How could a small helical protein hold on to a surface where short nonpolar side chains lay among charged ones? Burying the nonpolar groups meant bringing the binder close to the charges, which would need either partners or continued access to water. That was the problem posed by this site on a bacterial SGNH/GDSL hydrolase family protein.

The target sequence was: MGDSITDAWGRGVGTFFPGKPYVNRGISGQTTPQMLIRFRPDVINLQPKAVVILAGTNDIAGNTGPETLEEIEGNLESMAQLAQANKIRVVLASVMPVCNCVKDQTTKRPPEEIVALNAWIKNYAEHNGCVYLDYYSAMVDDHGMLKKELTADGLHPNAAGYGVMAPLAQQAIDQALSK

The starting binder, 68 residues long, was: SYLSFLPADDQELFRALVRSPKELDDFMDIYVVARRDPAEGRKRFRALLQKPEARAYARERGVAEYLP

Backbone model:
Amino acid sequence: MGDSITDAWGRGVGTFFPGKPYVNRGISGQTTPQMLIRFRPDVINLQPKAVVILAGTNDIAGNTGPETLEEIEGNLESMAQLAQANKIRVVLASVMPVCNCVKDQTTKRPPEEIVALNAWIKNYAEHNGCVYLDYYSAMVDDHGMLKKELTADGLHPNAAGYGVMAPLAQQAIDQALSK
Amino acid sequence: SYLSFLPADDQELFRALVRSPKELDDFMDIYVVARRDPAEGRKRFRALLQKPEARAYARERGVAEYLP
């Protein structure tokens, strides 16, 4: 479940988990309220054993207008609670860093807001029976920016970026299913 | 605001320093603590500013004038 980063995975960039019974439910540009509206048909009704949720970068960027941190958090909490109420294990992914390596990304996606949301995601996952999937720490450089070799435009992963993400996602999924 | 628990000058310092991956866990903990206890969040941020790596990063980012 996610946005353009999830949507593009295996549909033009990278390889999406060959031989695994995994479904890509990413929709480009979506915010957490848009994901929440479709969570039942796109996740619950599929009856998966686990869901991976990568969301929040487009909320910070304001794609559906101004949103407080508390509003983003409330939407993520609602999706996690809906999944758990339906016996679906939850993996919550950190929002990736961005870089200004190709075009301006940090004006709409300030590093301090990304870290603030990730602090909540980590704390929520650890206290509410979710698995924390830390893409941010694996992809950030020494200046708090997305490593330029992992991205095409400073926001979206390239094939190398998905190559970093895939083993981390697999480990988090295995952890969620091992309960 | 994500930084409303800090005075304005400390907010500028925080925005620069949060970009350091070495102190990421410390910054994340400050955010979590400050949600329930703003004064403890401020205290932890001030303690973080005593670390040599954080002070060096503030100088690199051009915000050393805000250091205590």
């Amino acid at each position: 479940m996610g946005d353009s980063i999830t949507d593009a995975w295996g549909r033009g960039v990278g390889t999406f988990f060959p031989g695994k019974p995994y479904v890509n439910r990413g929709i480009s540009g979506q915010t957490t309220p848009q994901m929440l509206i479709r969570f039942r048909p796109d996740v619950i009704n599929l009856q998966p054993k686990a869901v991976v949720i990568l969301a929040g970068t487009n909320d910070i960027a304001g794609n559906t207008g101004p949103e407080t941190l508390e509003e983003i958090e409330g939407n993520l909490e609602s999706m996690a609670q809906l999944a758990q109420a339906n016996k679906i294990r939850v993996v919550l992914a950190s929002v990736m860093p961005v870089c200004n390596c190709v075009k301006d990304q940090t004006t709409k996606r300030p590093p301090e807001e990304i870290v603030a949301l990730n602090a909540w995601i980590k704390n929520y996952a650890e206290h509410n029976g979710c698995v924390y999937l830390d893409y941010y720490s694996a992809m950030v450089d020494d200046h708090g920016m997305l490593k330029k070799e992992l991205t095409a435009d400073g926001l979206h992963p390239n094939a190398a970026g998905y190559g970093v993400m895939a083993p981390l996602a697999q480990q988090a999924i295995d952890q969620a299913l091992s309960k | 605001s994500y930084l409303s628990f800090l005075p304005a000058d400390d907010q500028e310092l925080f925005r620069a320093l949060v970009r350091s991956p070495k102190e990421l866990d410390d910054f994340m903990d400050i955010y979590v603590v400050a949600r329930r206890d703003p004064a403890e969040g401020r205290k932890r941020f001030r303690a973080l500013l005593q670390k040599p790596e954080a002070r060096a990063y503030a100088r690199e980012r051009g915000v050393a004038e805000y250091l205590p």

All structures were computed, and every statement about binding rested on a prediction about the interface rather than on an experiment.

At the start, the binder's second helix laid Leu24, Met28, Tyr31 and Val32 along a target helix bearing Val115, Ala116 and Ala119. Salt bridges surrounded this strip, joining binder Arg15, Asp25 and Arg35 to target Glu112, Lys122 and Glu73, respectively. Binder Tyr2 and Val18 added packing, while Arg19 reached the target loop around His143 and Gly144. Each variant was built on the running best and compared with it.

The first variant combined Y31I, V32L and A34F, and predicted affinity was higher. Ile31 gave up the tyrosine's hydrogen bond to the target's Glu112 backbone but still covered Val115, Ala116 and Ala119, and binder Tyr2 now bonded to that backbone instead. Leu32 kept the valine's partners, target Ala119 and Asn123, while position 34 stayed out of steady contact. Aliphatic side chains plausibly suited this nonpolar strip, although no replacement could be credited alone. All three were carried forward.

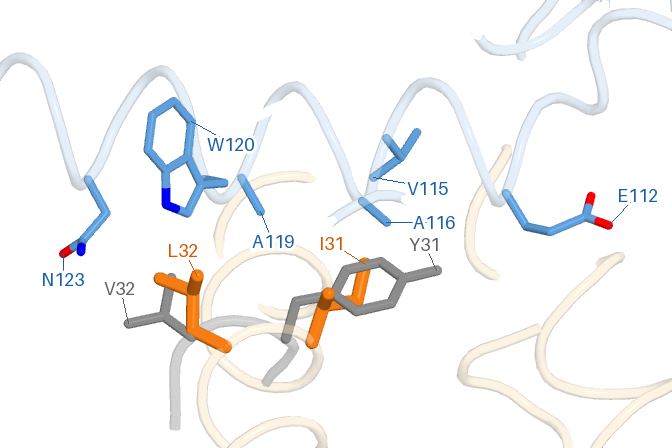
Y31I and V32L near target Val115, Ala116, Ala119 and Asn123, with old side chains in gray, new ones in orange and target residues in blue. Only one of the repeated predictions is pictured each time, with dashes for its possible hydrogen bonds; the text counts only contacts that most of the models share.

R19Q with Y57N was predicted to be very damaging. Binder Arg19 had rested against target Pro111 and hydrogen-bonded to the backbone of His143 and Gly144, while Tyr57, in the fourth helix, had bonded to the Asp142 backbone. The variant could not be placed reliably, so its contacts were unknown. The shorter amides may have fallen short of the loop.

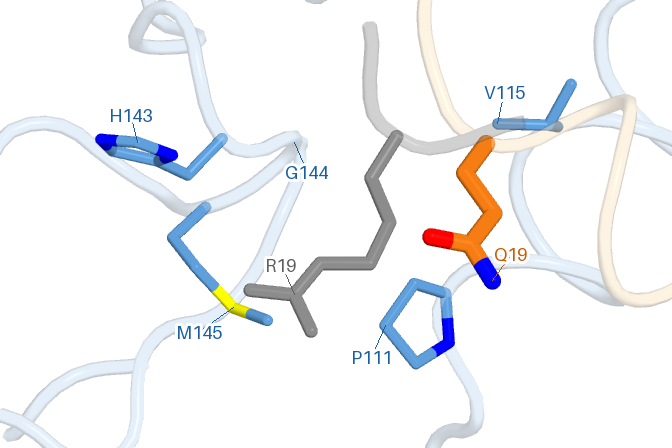
R19Q beside target Pro111, His143, Gly144 and Met145.

With R15Y, R19T and Y57K, the modelled interface deteriorated sharply. The same loop-binding positions had changed, and tyrosine could not reproduce the salt bridge from binder Arg15 to target Glu112. Again no dependable binding arrangement emerged, and the losses could not be weighed separately.

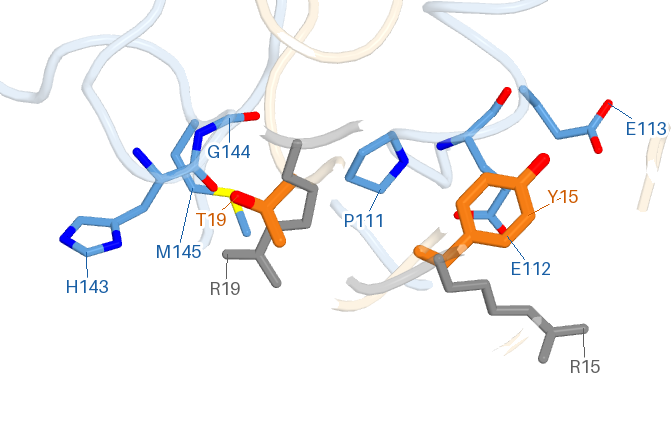
R19T and R15Y, laid onto the earlier design's pose, near target Pro111, Glu112, His143 and Gly144.

Next came E23L and V33I, which were predicted to boost binding greatly. Neither position, both in the second helix, touched the target steadily before or after. Binder Arg19 shifted its packing from target His143 and Gly144 to Met145, but this hardly explained so large a gain. Better packing within the binder was one possibility. The pair joined the running best.

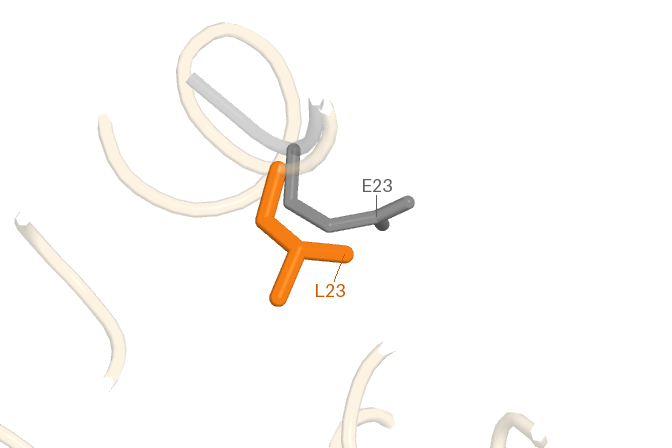
E23L, with no target residue close enough to be drawn.

For R19K and L32E, predicted affinity was lower. Lys19 kept the main-chain hydrogen bond to target Gly144 but lost the one to the His143 backbone, perhaps because an amine lacked the reach and geometry of a guanidinium group. Glu32 gained contact with target Trp120, including a backbone hydrogen bond, yet put a charge beside Ala119, where desolvation may have cost more than the bond returned.

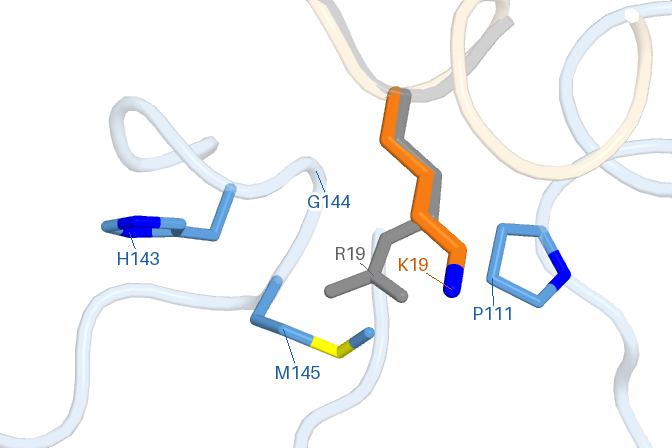
R19K near target Pro111, His143, Gly144 and Met145.

L24F together with M28G was predicted to diminish binding severely. Binder Leu24 had bridged target Val115 and Tyr136, whereas phenylalanine left Val115 for Val140. Met28 had stretched across target Asn118, Ala119 and Lys122, and glycine only grazed Ala119. The pair probably hollowed out the middle of the interface, and glycine may also have loosened the helix.

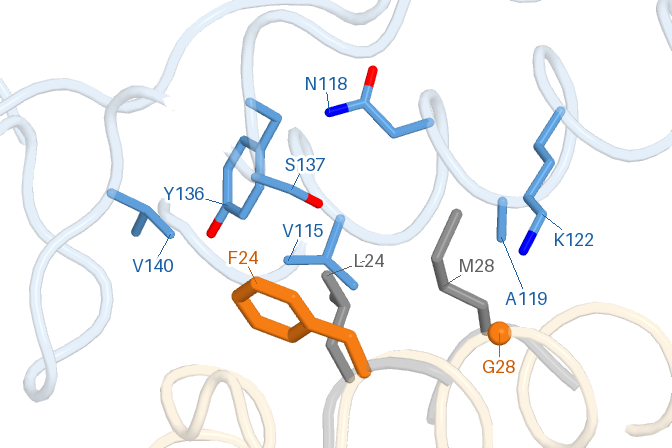
L24F and M28G among target Val115, Asn118, Ala119, Lys122, Tyr136 and Val140.

The modelled interface also deteriorated greatly under V18A and R35K. Ala18, in the first helix, still touched target Glu112 but no longer reached Val115. Binder Arg35 had paired with both Glu70 and Glu73 of the target, and lysine held only Glu73. These conservative-looking replacements suggested that reach and shape mattered beyond polarity or charge.

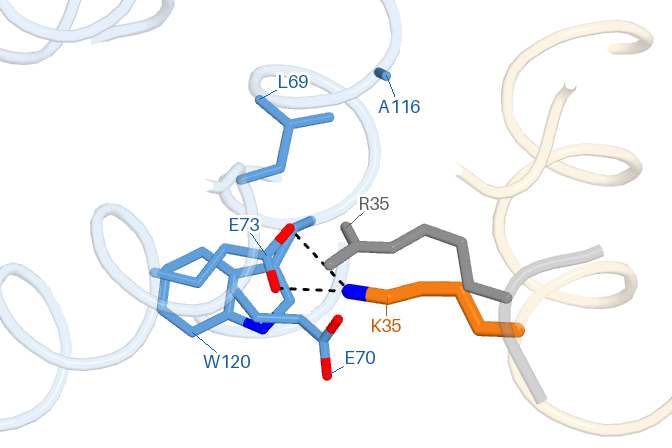
R35K near target Glu70 and Glu73.

A variant carrying D25E, I31F and L32A had much lower predicted affinity. The model could not settle on how it bound. Previously, binder Asp25 had paired with target Lys122, Ile31 had covered Val115 and Ala116, and Leu32 had met Ala119 and Asn123. Lengthening the acid, adding a rigid ring and trimming the leucine may together have spoiled the fit between the helices.

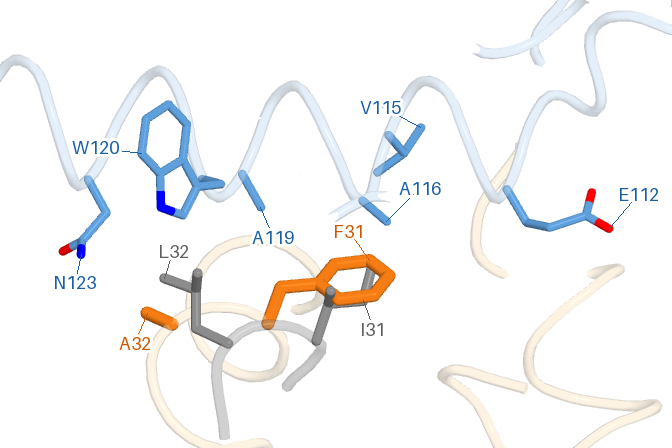
I31F and L32A near target Val115, Ala116, Ala119 and Asn123.

M28L and R61H were predicted to be damaging. Leu28 retained target Ala119 but lost Asn118 and Lys122, as might happen when a branched side chain replaced a longer, flexible one. His61, in the fourth helix, preserved the arginine's hydrogen bond to target His143 and added packing there. The contacts thus pointed toward position 28, without isolating it.

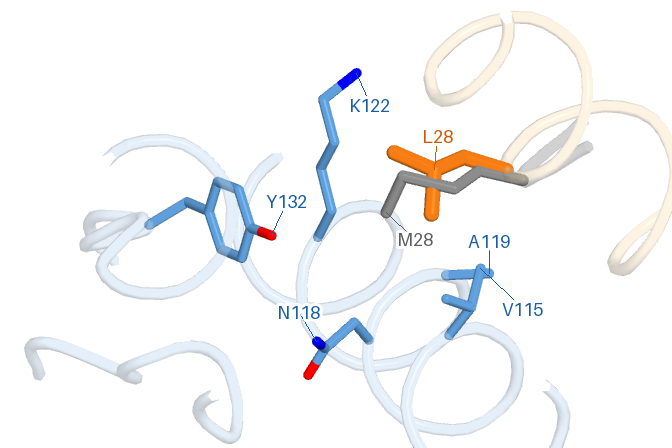
M28L near target Asn118, Ala119 and Lys122.

The combination of L3K, I31N and Y57R was predicted to diminish binding strongly. Binder Leu3 had only brushed target Glu112, and lysine found no lasting partner. Arg57 kept the hydrogen bond to the Asp142 backbone. Asn31, however, lost target Val115 and left a polar amide against Ala116, a likely mismatch. Binder Tyr2 also slipped from Leu69 and traded its bond to the Glu112 backbone for one to the side chain.

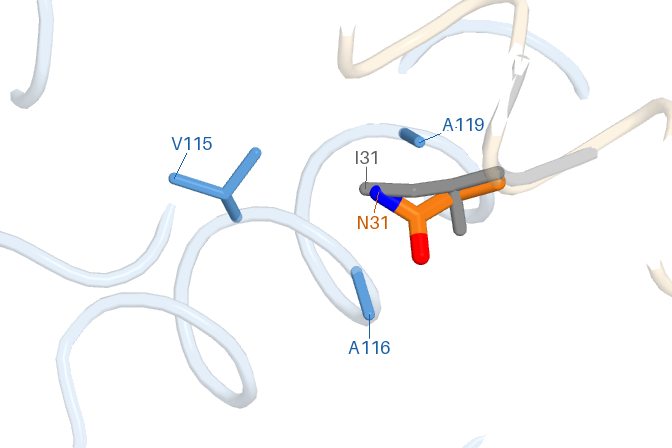
I31N facing target Val115, Ala116 and Ala119.

V18Y paired with R19Q brought a steep fall in predicted affinity. Tyr18 kept the valine's contacts and added target Pro111. Gln19 still touched His143 and Gly144, but lost both hydrogen bonds along with its packing against Pro111 and Met145. The ring may have crowded its neighbor, and its extra contact apparently could not compensate.

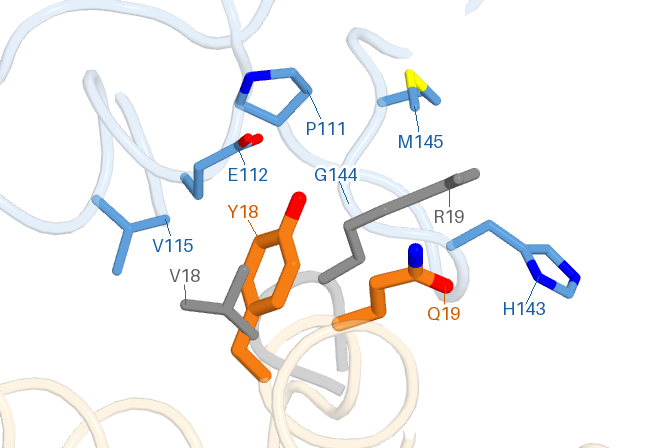
R19Q and V18Y near target Pro111, Glu112, Val115, His143 and Gly144.

Y2N and R35Y were predicted to be highly damaging. From the binder's N-terminal loop, Tyr2 had lain against target Leu69, Glu112 and Ala116 and bonded to the Glu112 backbone. Asparagine maintained none of this. Tyr35 offered a neutral hydrogen bond to target Glu73 in place of salt bridges to Glu70 and Glu73, so this edge lost both packing and charge pairing.

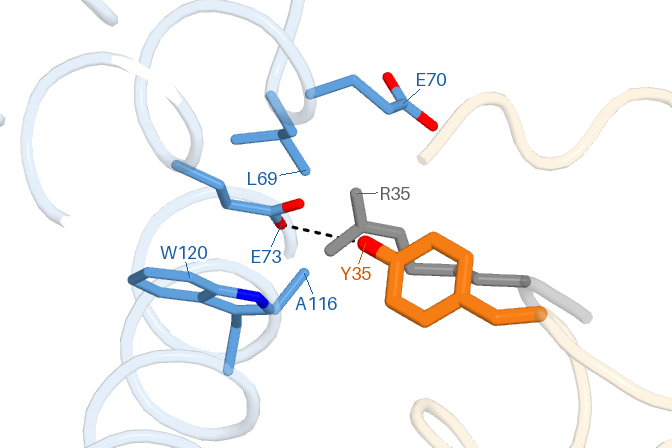
R35Y near target Leu69, Glu70 and Glu73.

When R19S, M28Q and R61E were introduced, the modelled interface deteriorated markedly. Ser19 kept the main-chain bond to target Gly144, which needed no long side chain, but lost Pro111, Met145 and the bond to His143. Gln28, like leucine earlier, held only Ala119. Glu61 still bonded to His143 despite the charge reversal, making the shrunken contacts at 19 and 28 the likelier causes.

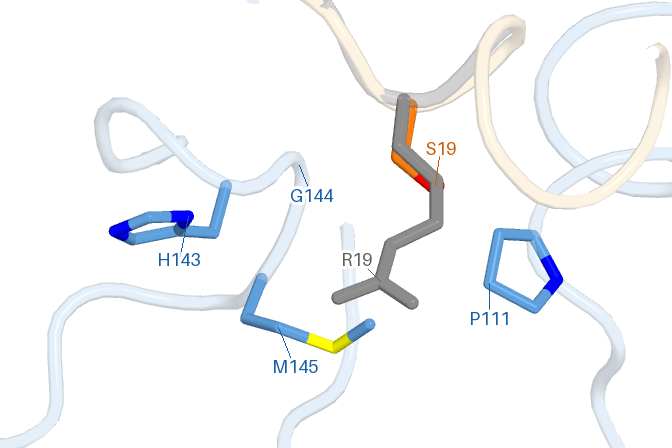
R19S beside target Pro111, His143, Gly144 and Met145.

D10E with R36T was predicted to be advantageous. These positions, in the first and second helices, had no persistent target contact in either form. Binder Ile31 regained packing against target Ala119, and Ser1 lost a hydrogen bond to Glu113. The contacts offered no clear explanation for the gain. Both replacements were kept.

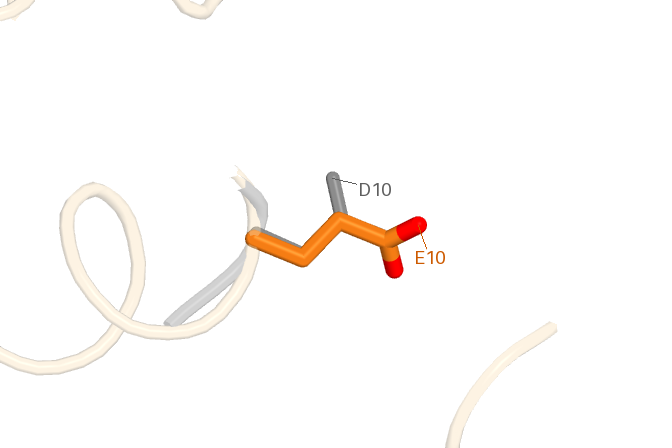
D10E, with no target residue near enough to appear.

L32V and T36R, which restored two starting residues, gave lower predicted affinity. Val32 touched target Ala119 and Asn123 just as leucine had, and Arg36 remained off the interface. Binder Met28 even gained packing against Lys122, and Arg35 a salt bridge to Glu70, so the contacts did not account for the decline. Leucine's greater helix propensity might have mattered, but its effect could not be separated from that of position 36.

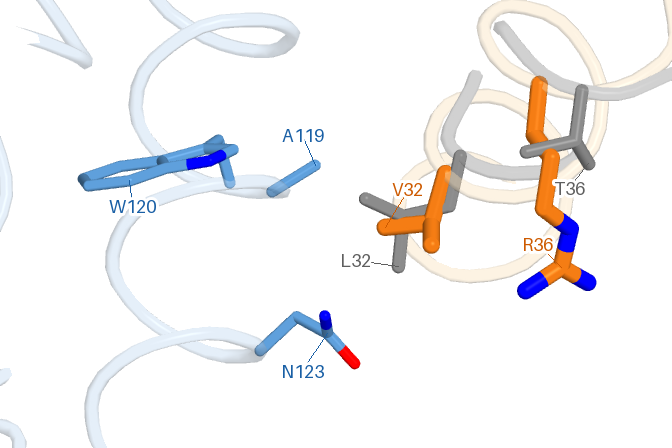
L32V and T36R near target Ala119, Trp120 and Asn123.

The overall best design therefore carried D10E, E23L, Y31I, V32L, V33I, A34F and R36T, and its predicted affinity was far higher than at the start, with a confidently modelled interface.

Its sequence was: SYLSFLPADEQELFRALVRSPKLLDDFMDIILIFRTDPAEGRKRFRALLQKPEARAYARERGVAEYLP

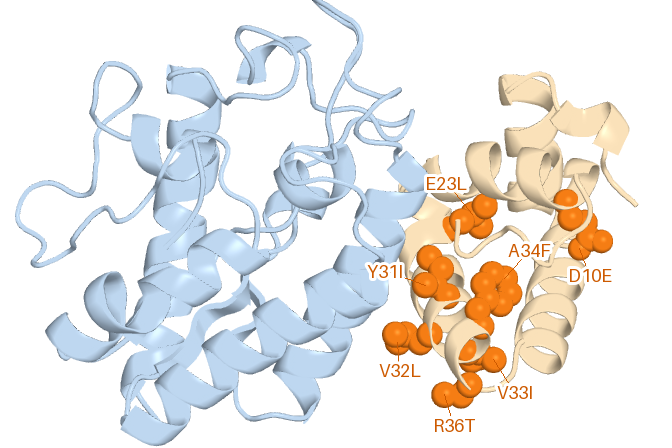
The whole final complex, with the target in pale blue, the binder in pale orange and side chains differing from the start as orange spheres.

What, then, did this target want? Because replacements always came in groups, the preferences remained inferences. Over target Val115, Ala116 and Ala119, the predictions favored closely fitted nonpolar side chains: binder Val18, Leu24, Ile31 and Leu32, with a long, flexible Met28 reaching toward Asn118. Around that core they favored Tyr2 against target Leu69, Arg15 and Arg35 facing the glutamates, and Asp25 facing Lys122. At the target loop they favored Arg19, which combined packing with backbone hydrogen bonds, supported by Tyr57 and Arg61.

The changes to avoid, by the same predictions, were shortening the arginines that met the target, even to lysine, and putting glycine, alanine, polar groups or new aromatic rings into the nonpolar core. Positions away from the interface also deserved attention, since the largest predicted gain came from a pair of residues that made no steady contact with the target.